# Reading a minibinder's interface with dephospho-CoA kinase

The target is dephospho-CoA kinase, the enzyme that completes coenzyme A synthesis, from an unclassified Candidatus Epulonipiscium. The site is largely helical, with adjoining loops, and mixes hydrophobic patches with charged side chains.

Target sequence: MKILGIVGGIGAGKSTVTDIFEKNFDIHVINTDKIGHEVLLKTGKAYDMIIAEFGTAILDDDGEIIREKLANIVFCDEEKLKNLNSIMHPCIYEIVVERIKQATNEYVLIEAALLIESGFYKLADIIIGVYADEDLRIQRIMNRNNYTYEQAKDRINAQLKWKDLRDMVDIVIDNSNDIEFTTTQVIASL

Starting minibinder, 85 residues: SLSKFERDLKEFAEKHGVDFSEVRKKVEAYLKKKGVSPYEVDLLDMKRMVEDFKKEGDHELSNLLHRFYLKKKDQEFFRNILIEN

Predicted structure:
Amino acid sequence: MKILGIVGGIGAGKSTVTDIFEKNFDIHVINTDKIGHEVLLKTGKAYDMIIAEFGTAILDDDGEIIREKLANIVFCDEEKLKNLNSIMHPCIYEIVVERIKQATNEYVLIEAALLIESGFYKLADIIIGVYADEDLRIQRIMNRNNYTYEQAKDRINAQLKWKDLRDMVDIVIDNSNDIEFTTTQVIASL
Amino acid sequence: SLSKFERDLKEFAEKHGVDFSEVRKKVEAYLKKKGVSPYEVDLLDMKRMVEDFKKEGDHELSNLLHRFYLKKKDQEFFRNILIEN
């Protein structure tokens, strides 16, 4: 079994490329953002620790964590942000490792927003980099997240540049064109 | 004028009682030496900067930049989980 990690900046189309990999190979996909949502549920690993740290003001009427309320607290308070990460990252990491151990597929693919920066890339045997032209990424972000041009540009500039990613990736998938062009590259990559 | 990276670092330094003019001088000199535009500073550039100033023995600046780096990294991580995804 080989472990694949996928990286790409906001708007590059990591999820599209992940779907193409999953359709064409025997792959178990692990999405760390979805695991992040799972650990925040009332049944999740992080719930009790987050309530102990942040109190009940972040809960809805059903006792579920309102993610936007949690975000508003931690984006304004660097110590609370650090505390949230100290709870969340170990929970997510443990689940990722457990799912890798349970997988029986030919491949596991780890999809993470910050695969490199969060250290999840160290679990991967092969790093796949998803590239797209900046103008196309801007358009995708504006449409997807309802951002202005300036907001989209700021988001792109906050993320890893292609020159930094290129030194860390083993396989490049160019997602600047139609899905058929992307698919051809994916099929040839493994 | 200041890039977004520089504006954010200015706000962070001032919040922690550090004179941004001294921080700016050292950071801009570092970025120029590395061929990195202040408009294109990413998280790996910040991490490398922390390590390089630490190796030079500038522990006060390295510690400030490390705290700034950790804040930016965690903000990006949780923006993806809590807001954008």

Every structure here, like every gain, loss or tie, is a computational estimate rather than a measurement. Each trial makes one or more substitutions in the current lead, the best binder so far.

## Helix 3 and the tip of helix 4

Q: Binder L44, in helix 3, rests against target D164. In helix 4, I81 lies against target D33 and G36, while E84 bonds to target Y147 and R155. Does L44R+I81V+E84R compromise predicted binding relative to the starting design?

A: Yes, severely. The model cannot place this variant reliably, so there are no contacts to interpret. An arginine facing target R155 could be repelled, but no single substitution can be blamed.

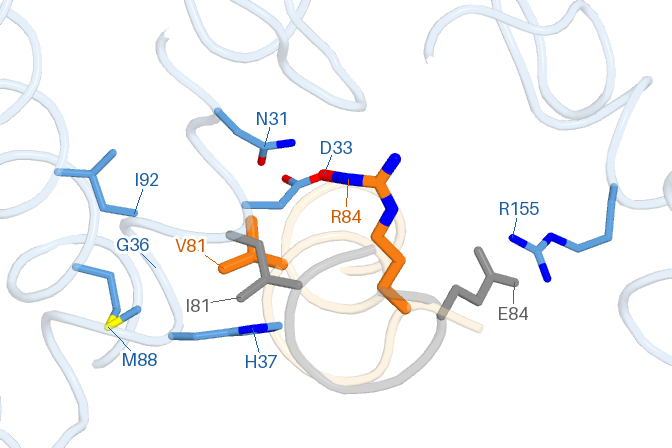
I81V+E84R near target D33, G36 and R155, with old side chains gray, new ones orange and target residues blue. Each close-up shows one of several predicted models, with close polar atoms joined by dashes; some don't hold up in repeat predictions, and the text doesn't count them.

Q: Binder R48, in helix 3, forms a salt bridge with target D164. If you try R48Q, what outcome for binding do you anticipate?

A: Essentially no change is predicted. Glutamine makes no lasting target contact, which suggests that the bridge contributes little.

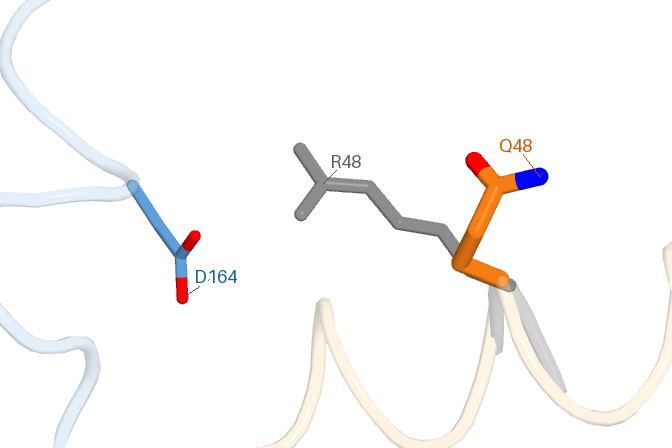
R48Q beside target D164.

Q: Lysine keeps the positive charge that binder R48 presents to target D164. Does the R48K variant retain less affinity than the current lead?

A: No, it is predicted to retain about the same. Lysine also loses the bridge, again implying that it is dispensable. The starting design remains the current lead.

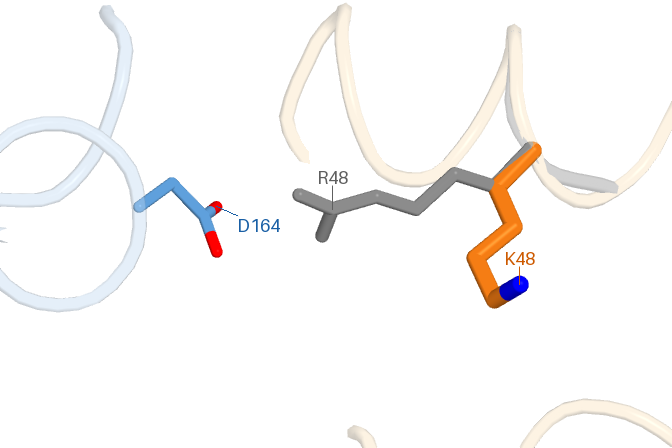
R48K beside target D164.

## Along helix 4 and the loop before helix 3

Q: Binder K71, in helix 4, only grazes target L81. May I ask whether K71F is bad news for binding?

A: No, the prediction is good news, and K71F joins the current lead. The ring settles against target C76, E78 and L81, while binder K15 and Q75 gain hydrogen bonds to the backbone of target C76 and F75, respectively. A broad hydrophobic ring probably covers this patch better than a flexible, charged lysine.

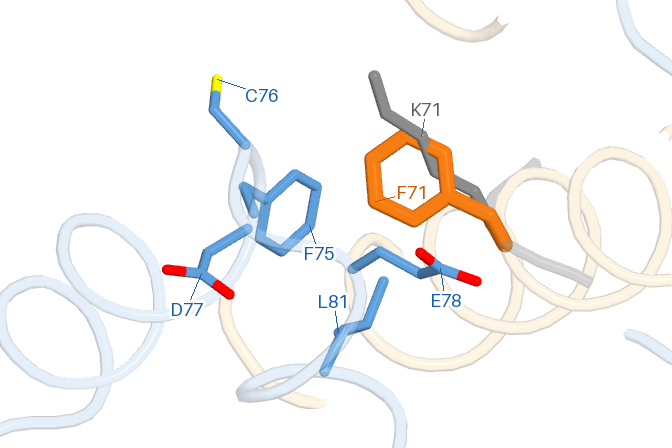
K71F among target F75, C76, D77, E78 and L81.

Q: Binder L44 touches target D164. In helix 4, E76 meets target L114 and R155, and F77 lies against target I92 and L114. Would you classify L44R+E76M+F77L as affinity-enhancing, affinity-reducing or neutral?

A: Neutral, by prediction, so it is not kept. Arginine forms a salt bridge with target D164, and methionine trades the bridge to target R155 for packing against A158 and Q159. Leucine at 77 makes only glancing contacts. Gains and losses may cancel.

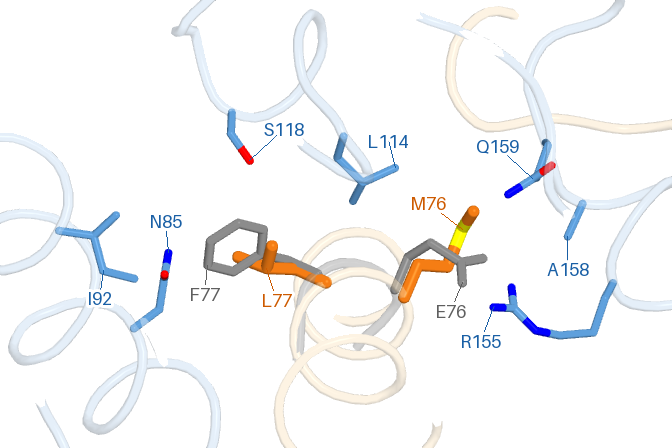
E76M+F77L near target I92, L114, R155 and Q159.

Q: The backbone of binder loop residue E40 bonds to target K161, L44 touches target D164, and E84 engages target Y147 and R155. Is binding enhanced by E40K+L44E+E84Q?

A: No, predicted binding is essentially unaltered, and the current lead stays. Lysine keeps the backbone bond and reaches target N157, while glutamate meets target L160. Glutamine gives up the bonds of binder E84, so these seem either dispensable or offset by the new packing.

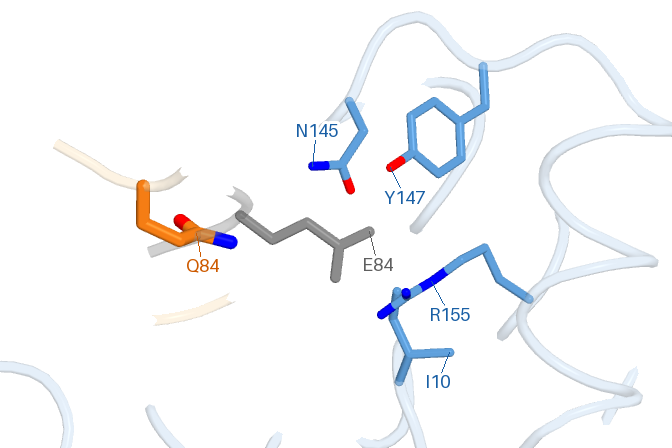
E84Q near target N145, Y147 and R155.

Q: In helix 4, binder K73 touches target E117, F77 meets target I92 and L114, and R79 lies on target F75, close to the similarly charged R155. Does K73I+F77W+R79D compromise binding?

A: Yes, predicted binding suffers. Isoleucine still touches target E117, aspartate pairs with target R155, and tryptophan shifts to target A113 and F120. The larger ring may fit poorly, though its effect is not isolated. A new salt bridge does not guarantee a better design.

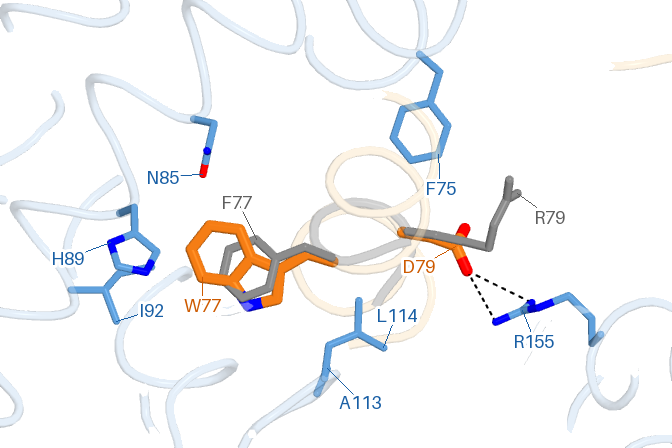
F77W+R79D near target F75, I92, A113 and R155.

Q: Binder H16, in helix 1, hydrogen-bonds to target E78. Loop residue D42 holds target K161 by both backbone and side chain, and Q75, in helix 4, bonds to the backbone of target F75. What would you expect from H16Y+D42Y+Q75L?

A: A decline in predicted binding. Binder Y16 keeps the bond to target E78, but Y42 exchanges its bonds with target K161 for one with N157, and L75 offers only packing. Losing these polar links plausibly outweighs the added contact.

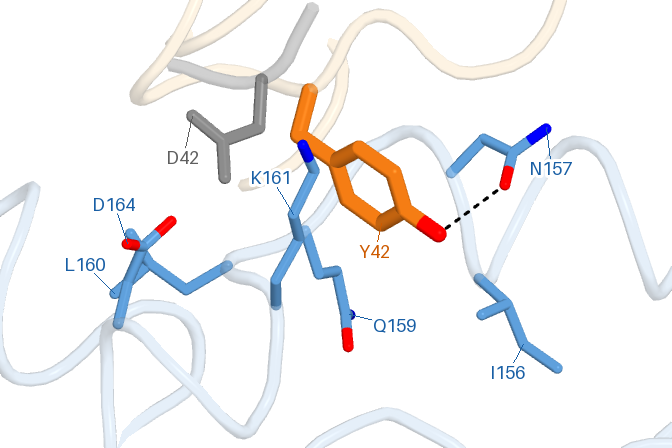
D42Y near target N157, Q159 and K161.

Q: Binder E40 bonds through its backbone to target K161, L43 in helix 3 touches target E117, and I81 rests on target D33 and G36. Does E40Q+L43F+I81F retain less affinity than the current lead?

A: Yes, it is computed to retain less. Those contacts all persist, and the ring at 81 adds packing against target H37 and M88, although binder N85 loses a hydrogen bond to target D33. Crowding is possible, but the contacts do not clearly explain the decline.

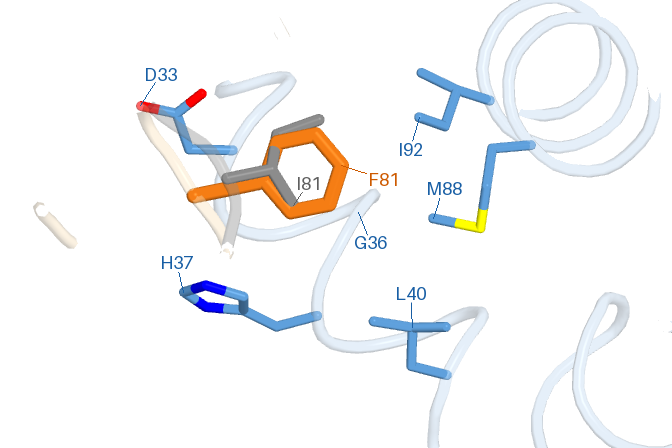
I81F among target D33, G36, H37 and M88.

Q: Binder D42 touches target L160 and makes a salt bridge and a hydrogen bond with target K161. Is D42E bad news for binding?

A: Yes, the model says it is. Glutamate keeps the hydrogen bond but loses the salt bridge, and binder D45 also loses its bridge to target K161. Aspartate's short reach apparently places the charge in a way that neither glutamate nor uncharged tyrosine can reproduce.

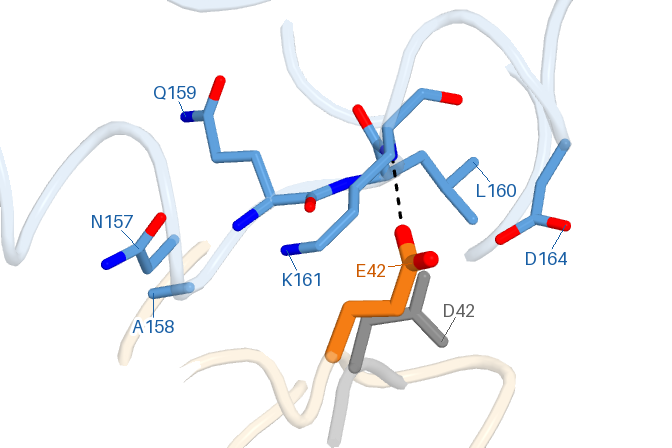
D42E near target L160, K161 and D164.

Q: Binder E76 leans on target L114 and pairs with target R155. How would you classify E76W: affinity-enhancing, affinity-reducing or neutral?

A: Neutral in the calculation, and it is not carried forward. Tryptophan spreads over target A113, L114, R155, A158 and Q159. The wider packing may just repay the lost salt bridge.

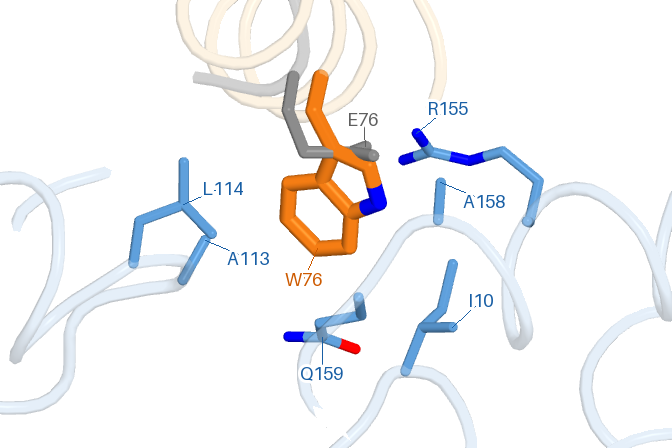
E76W among target A113, L114, R155, A158 and Q159.

## The C-terminal turns of helix 4 and their neighbors

Q: Binder I81 sits against target D33 and G36, with its backbone bonded to target H37 and R67. Is binding enhanced by I81A?

A: No, predicted binding is diminished. Alanine keeps only the backbone bond to target H37. Isoleucine probably fills the space over the target's glycine and steadies the binder backbone. Since the variant carrying phenylalanine also declines, shape may matter more than bulk.

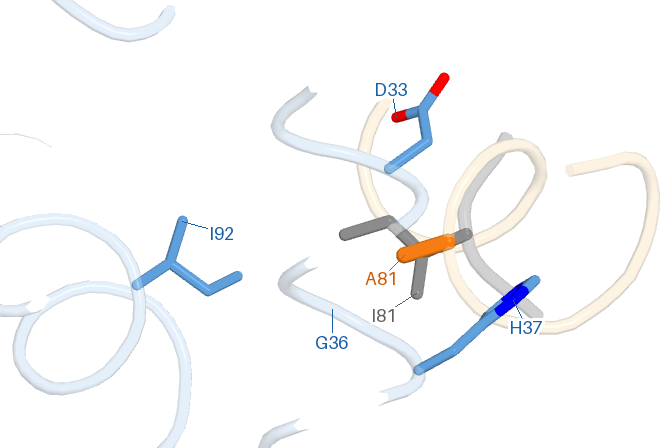
I81A near target D33, G36 and H37.

Q: Binder Y69, in helix 4, has no persistent target partner. E76 meets target L114 and R155, and I81 covers target D33 and G36. Does Y69R+E76I+I81N compromise binding?

A: Yes, the predicted loss is large. Arginine finds no partner either, isoleucine keeps only target L114, and asparagine keeps only a backbone bond to target H37. Lost packing at 81 probably contributes, as with alanine, perhaps compounded by the missing salt bridge at 76.

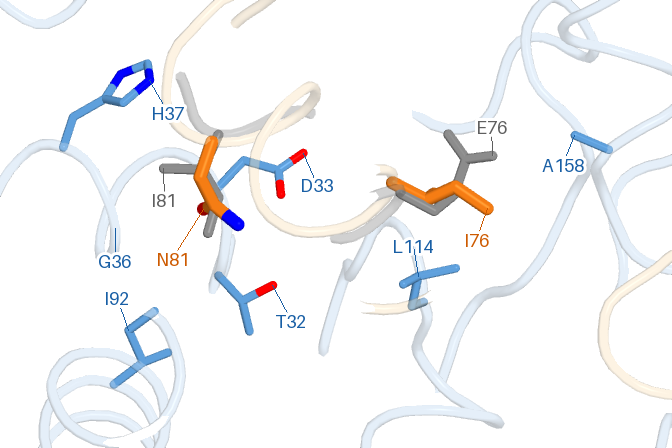
E76I+I81N near target D33, G36, H37 and L114.

Q: In helix 4, binder N63 makes no stable target contact, F78 nestles against target L81, L84, N85 and M88, and N80 touches target A113. If you try N63K+F78Y+N80P, what do you anticipate?

A: An improvement in predicted binding, so all three join K71F in the current lead. Tyrosine preserves aromatic packing and adds hydrogen bonds to target N85 and the backbone of target H89. Proline rests on target D33, while lysine stays unengaged. The added hydroxyl and a stiffer backbone could each help, but their effects cannot be separated.

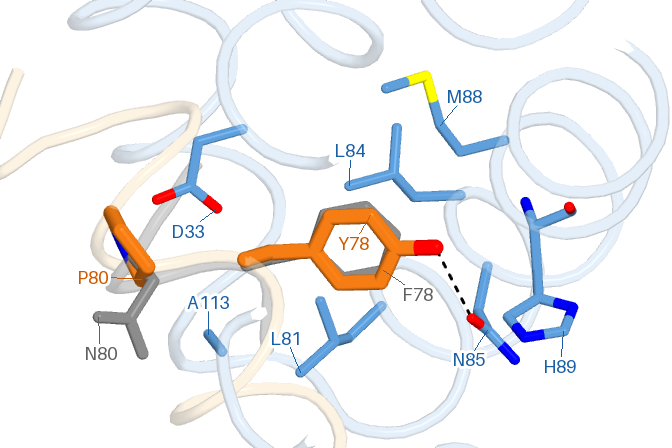
F78Y+N80P near target D33, N85, M88 and H89.

Q: Binder F71 now covers target F75 through E78 and L81, Y78 bonds to target N85 and H89, and I81 still meets target D33 and G36. Does F71I+Y78D+I81L retain less affinity than the current lead?

A: Yes, far less by prediction, and no dependable bound arrangement emerges. Removing both aromatic rings and putting a charge into a largely hydrophobic patch are plausible causes, though there are no contacts to confirm this.

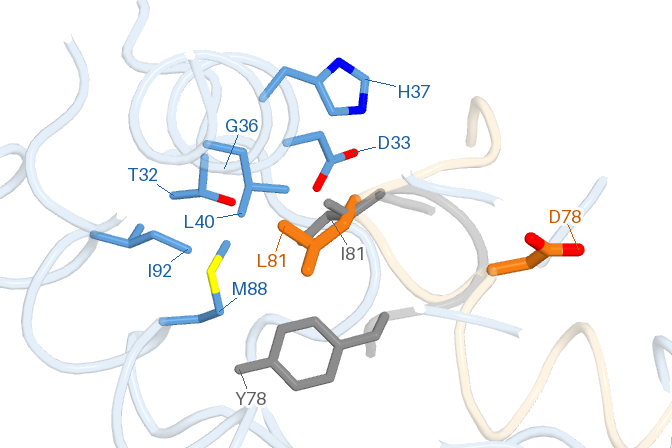
Y78D+I81L near target D33, G36, H37 and M88.

Q: Binder Q75 touches target F75 and L81 and hydrogen-bonds to the former's backbone. May I ask whether Q75L alone is bad news for binding?

A: No, the prediction is neither good nor bad, and the current lead stays. Leucine keeps the packing without the hydrogen bond, while binder F71 loses some contact. The bond seems optional, which points toward the other substitutions in H16Y+D42Y+Q75L, although that trial uses an earlier lead.

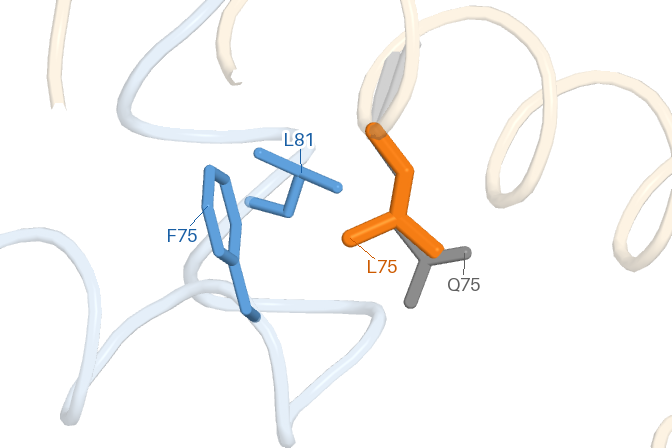
Q75L beside target F75 and L81.

Q: Binder F71 covers the patch around target C76, E84 bonds to target Y147 and R155, and the binder's terminal N85 bonds through its backbone to target R67. Is F71K+E84M+N85H affinity-enhancing, affinity-reducing or neutral?

A: Strongly affinity-reducing, in the model. Lysine touches only target E78, methionine and histidine merely brush the target, and binder K15 and Q75 lose their bonds to the target backbone. Undoing K71F probably explains part of the drop, and the lost terminal bonds may add to it.

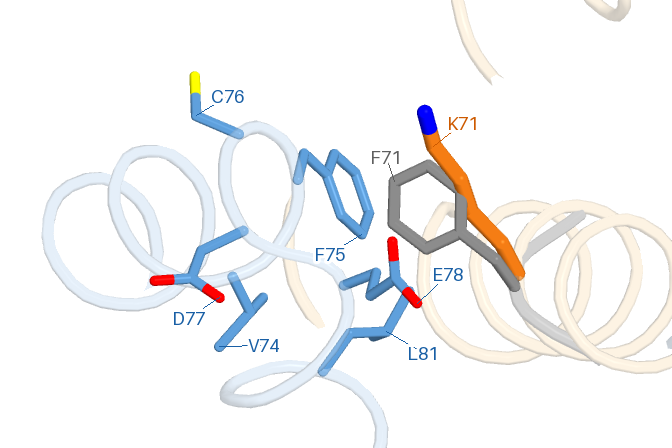
F71K among target F75, C76, D77, E78 and L81.

Q: Binder L43 now touches target L114, and F77 meets target I92, S118 and F120. In helix 4, L82 fits against target R67, L70, A71 and F75. Is binding enhanced by L43I+F77L+L82I?

A: No, modelled binding is diminished. Binder I43 only skims the surface, L77 contacts just target L114, and I82 keeps just target A71. Thinner packing at all three positions is the likely cause, as side chains of similar hydrophobicity can differ in reach and branching.

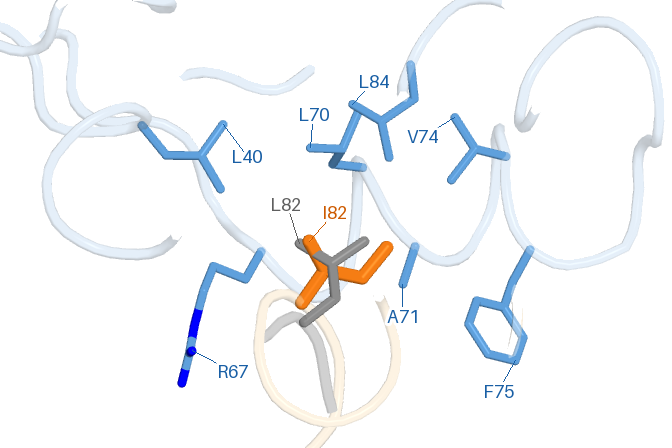
L82I among target R67, L70, A71 and F75.

## The whole interface

The best design carries N63K+K71F+F78Y+N80P. It is predicted to bind far better than the starting design, and its interface is modelled with confidence.

Final sequence: SLSKFERDLKEFAEKHGVDFSEVRKKVEAYLKKKGVSPYEVDLLDMKRMVEDFKKEGDHELSKLLHRFYLFKKDQEFYRPILIEN

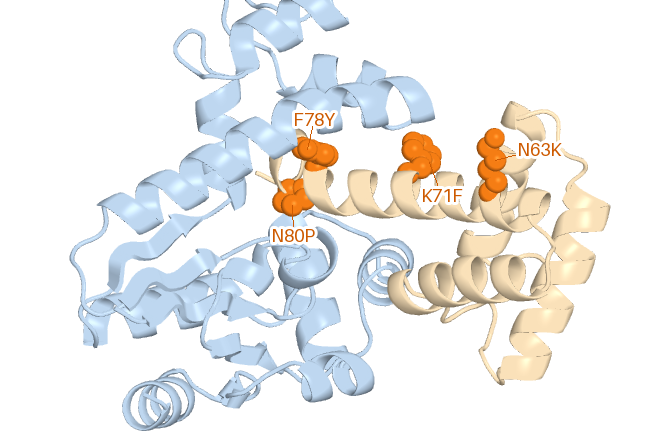
The final complex, with the target pale blue, the binder pale orange and the side chains that differ from the start as orange spheres.

The predictions favor an interface carried by closely fitted side chains on binder helix 4. Single substitutions support phenylalanine at 71, against target C76, E78 and L81, and isoleucine at 81, over target D33 and G36. Outside that helix, they support aspartate at 42, paired with target K161. Combined substitutions suggest, less firmly, phenylalanine at 77, tyrosine at 78, proline at 80 and leucine at 82.

Binder positions 48, 75 and 76 are more forgiving, as each can give up a polar bond with little predicted effect. The predictions disfavor shrinking the side chain at 81, lengthening the one at 42, and combinations that otherwise reshape 81 or strip the aromatic rings from 71 and 78.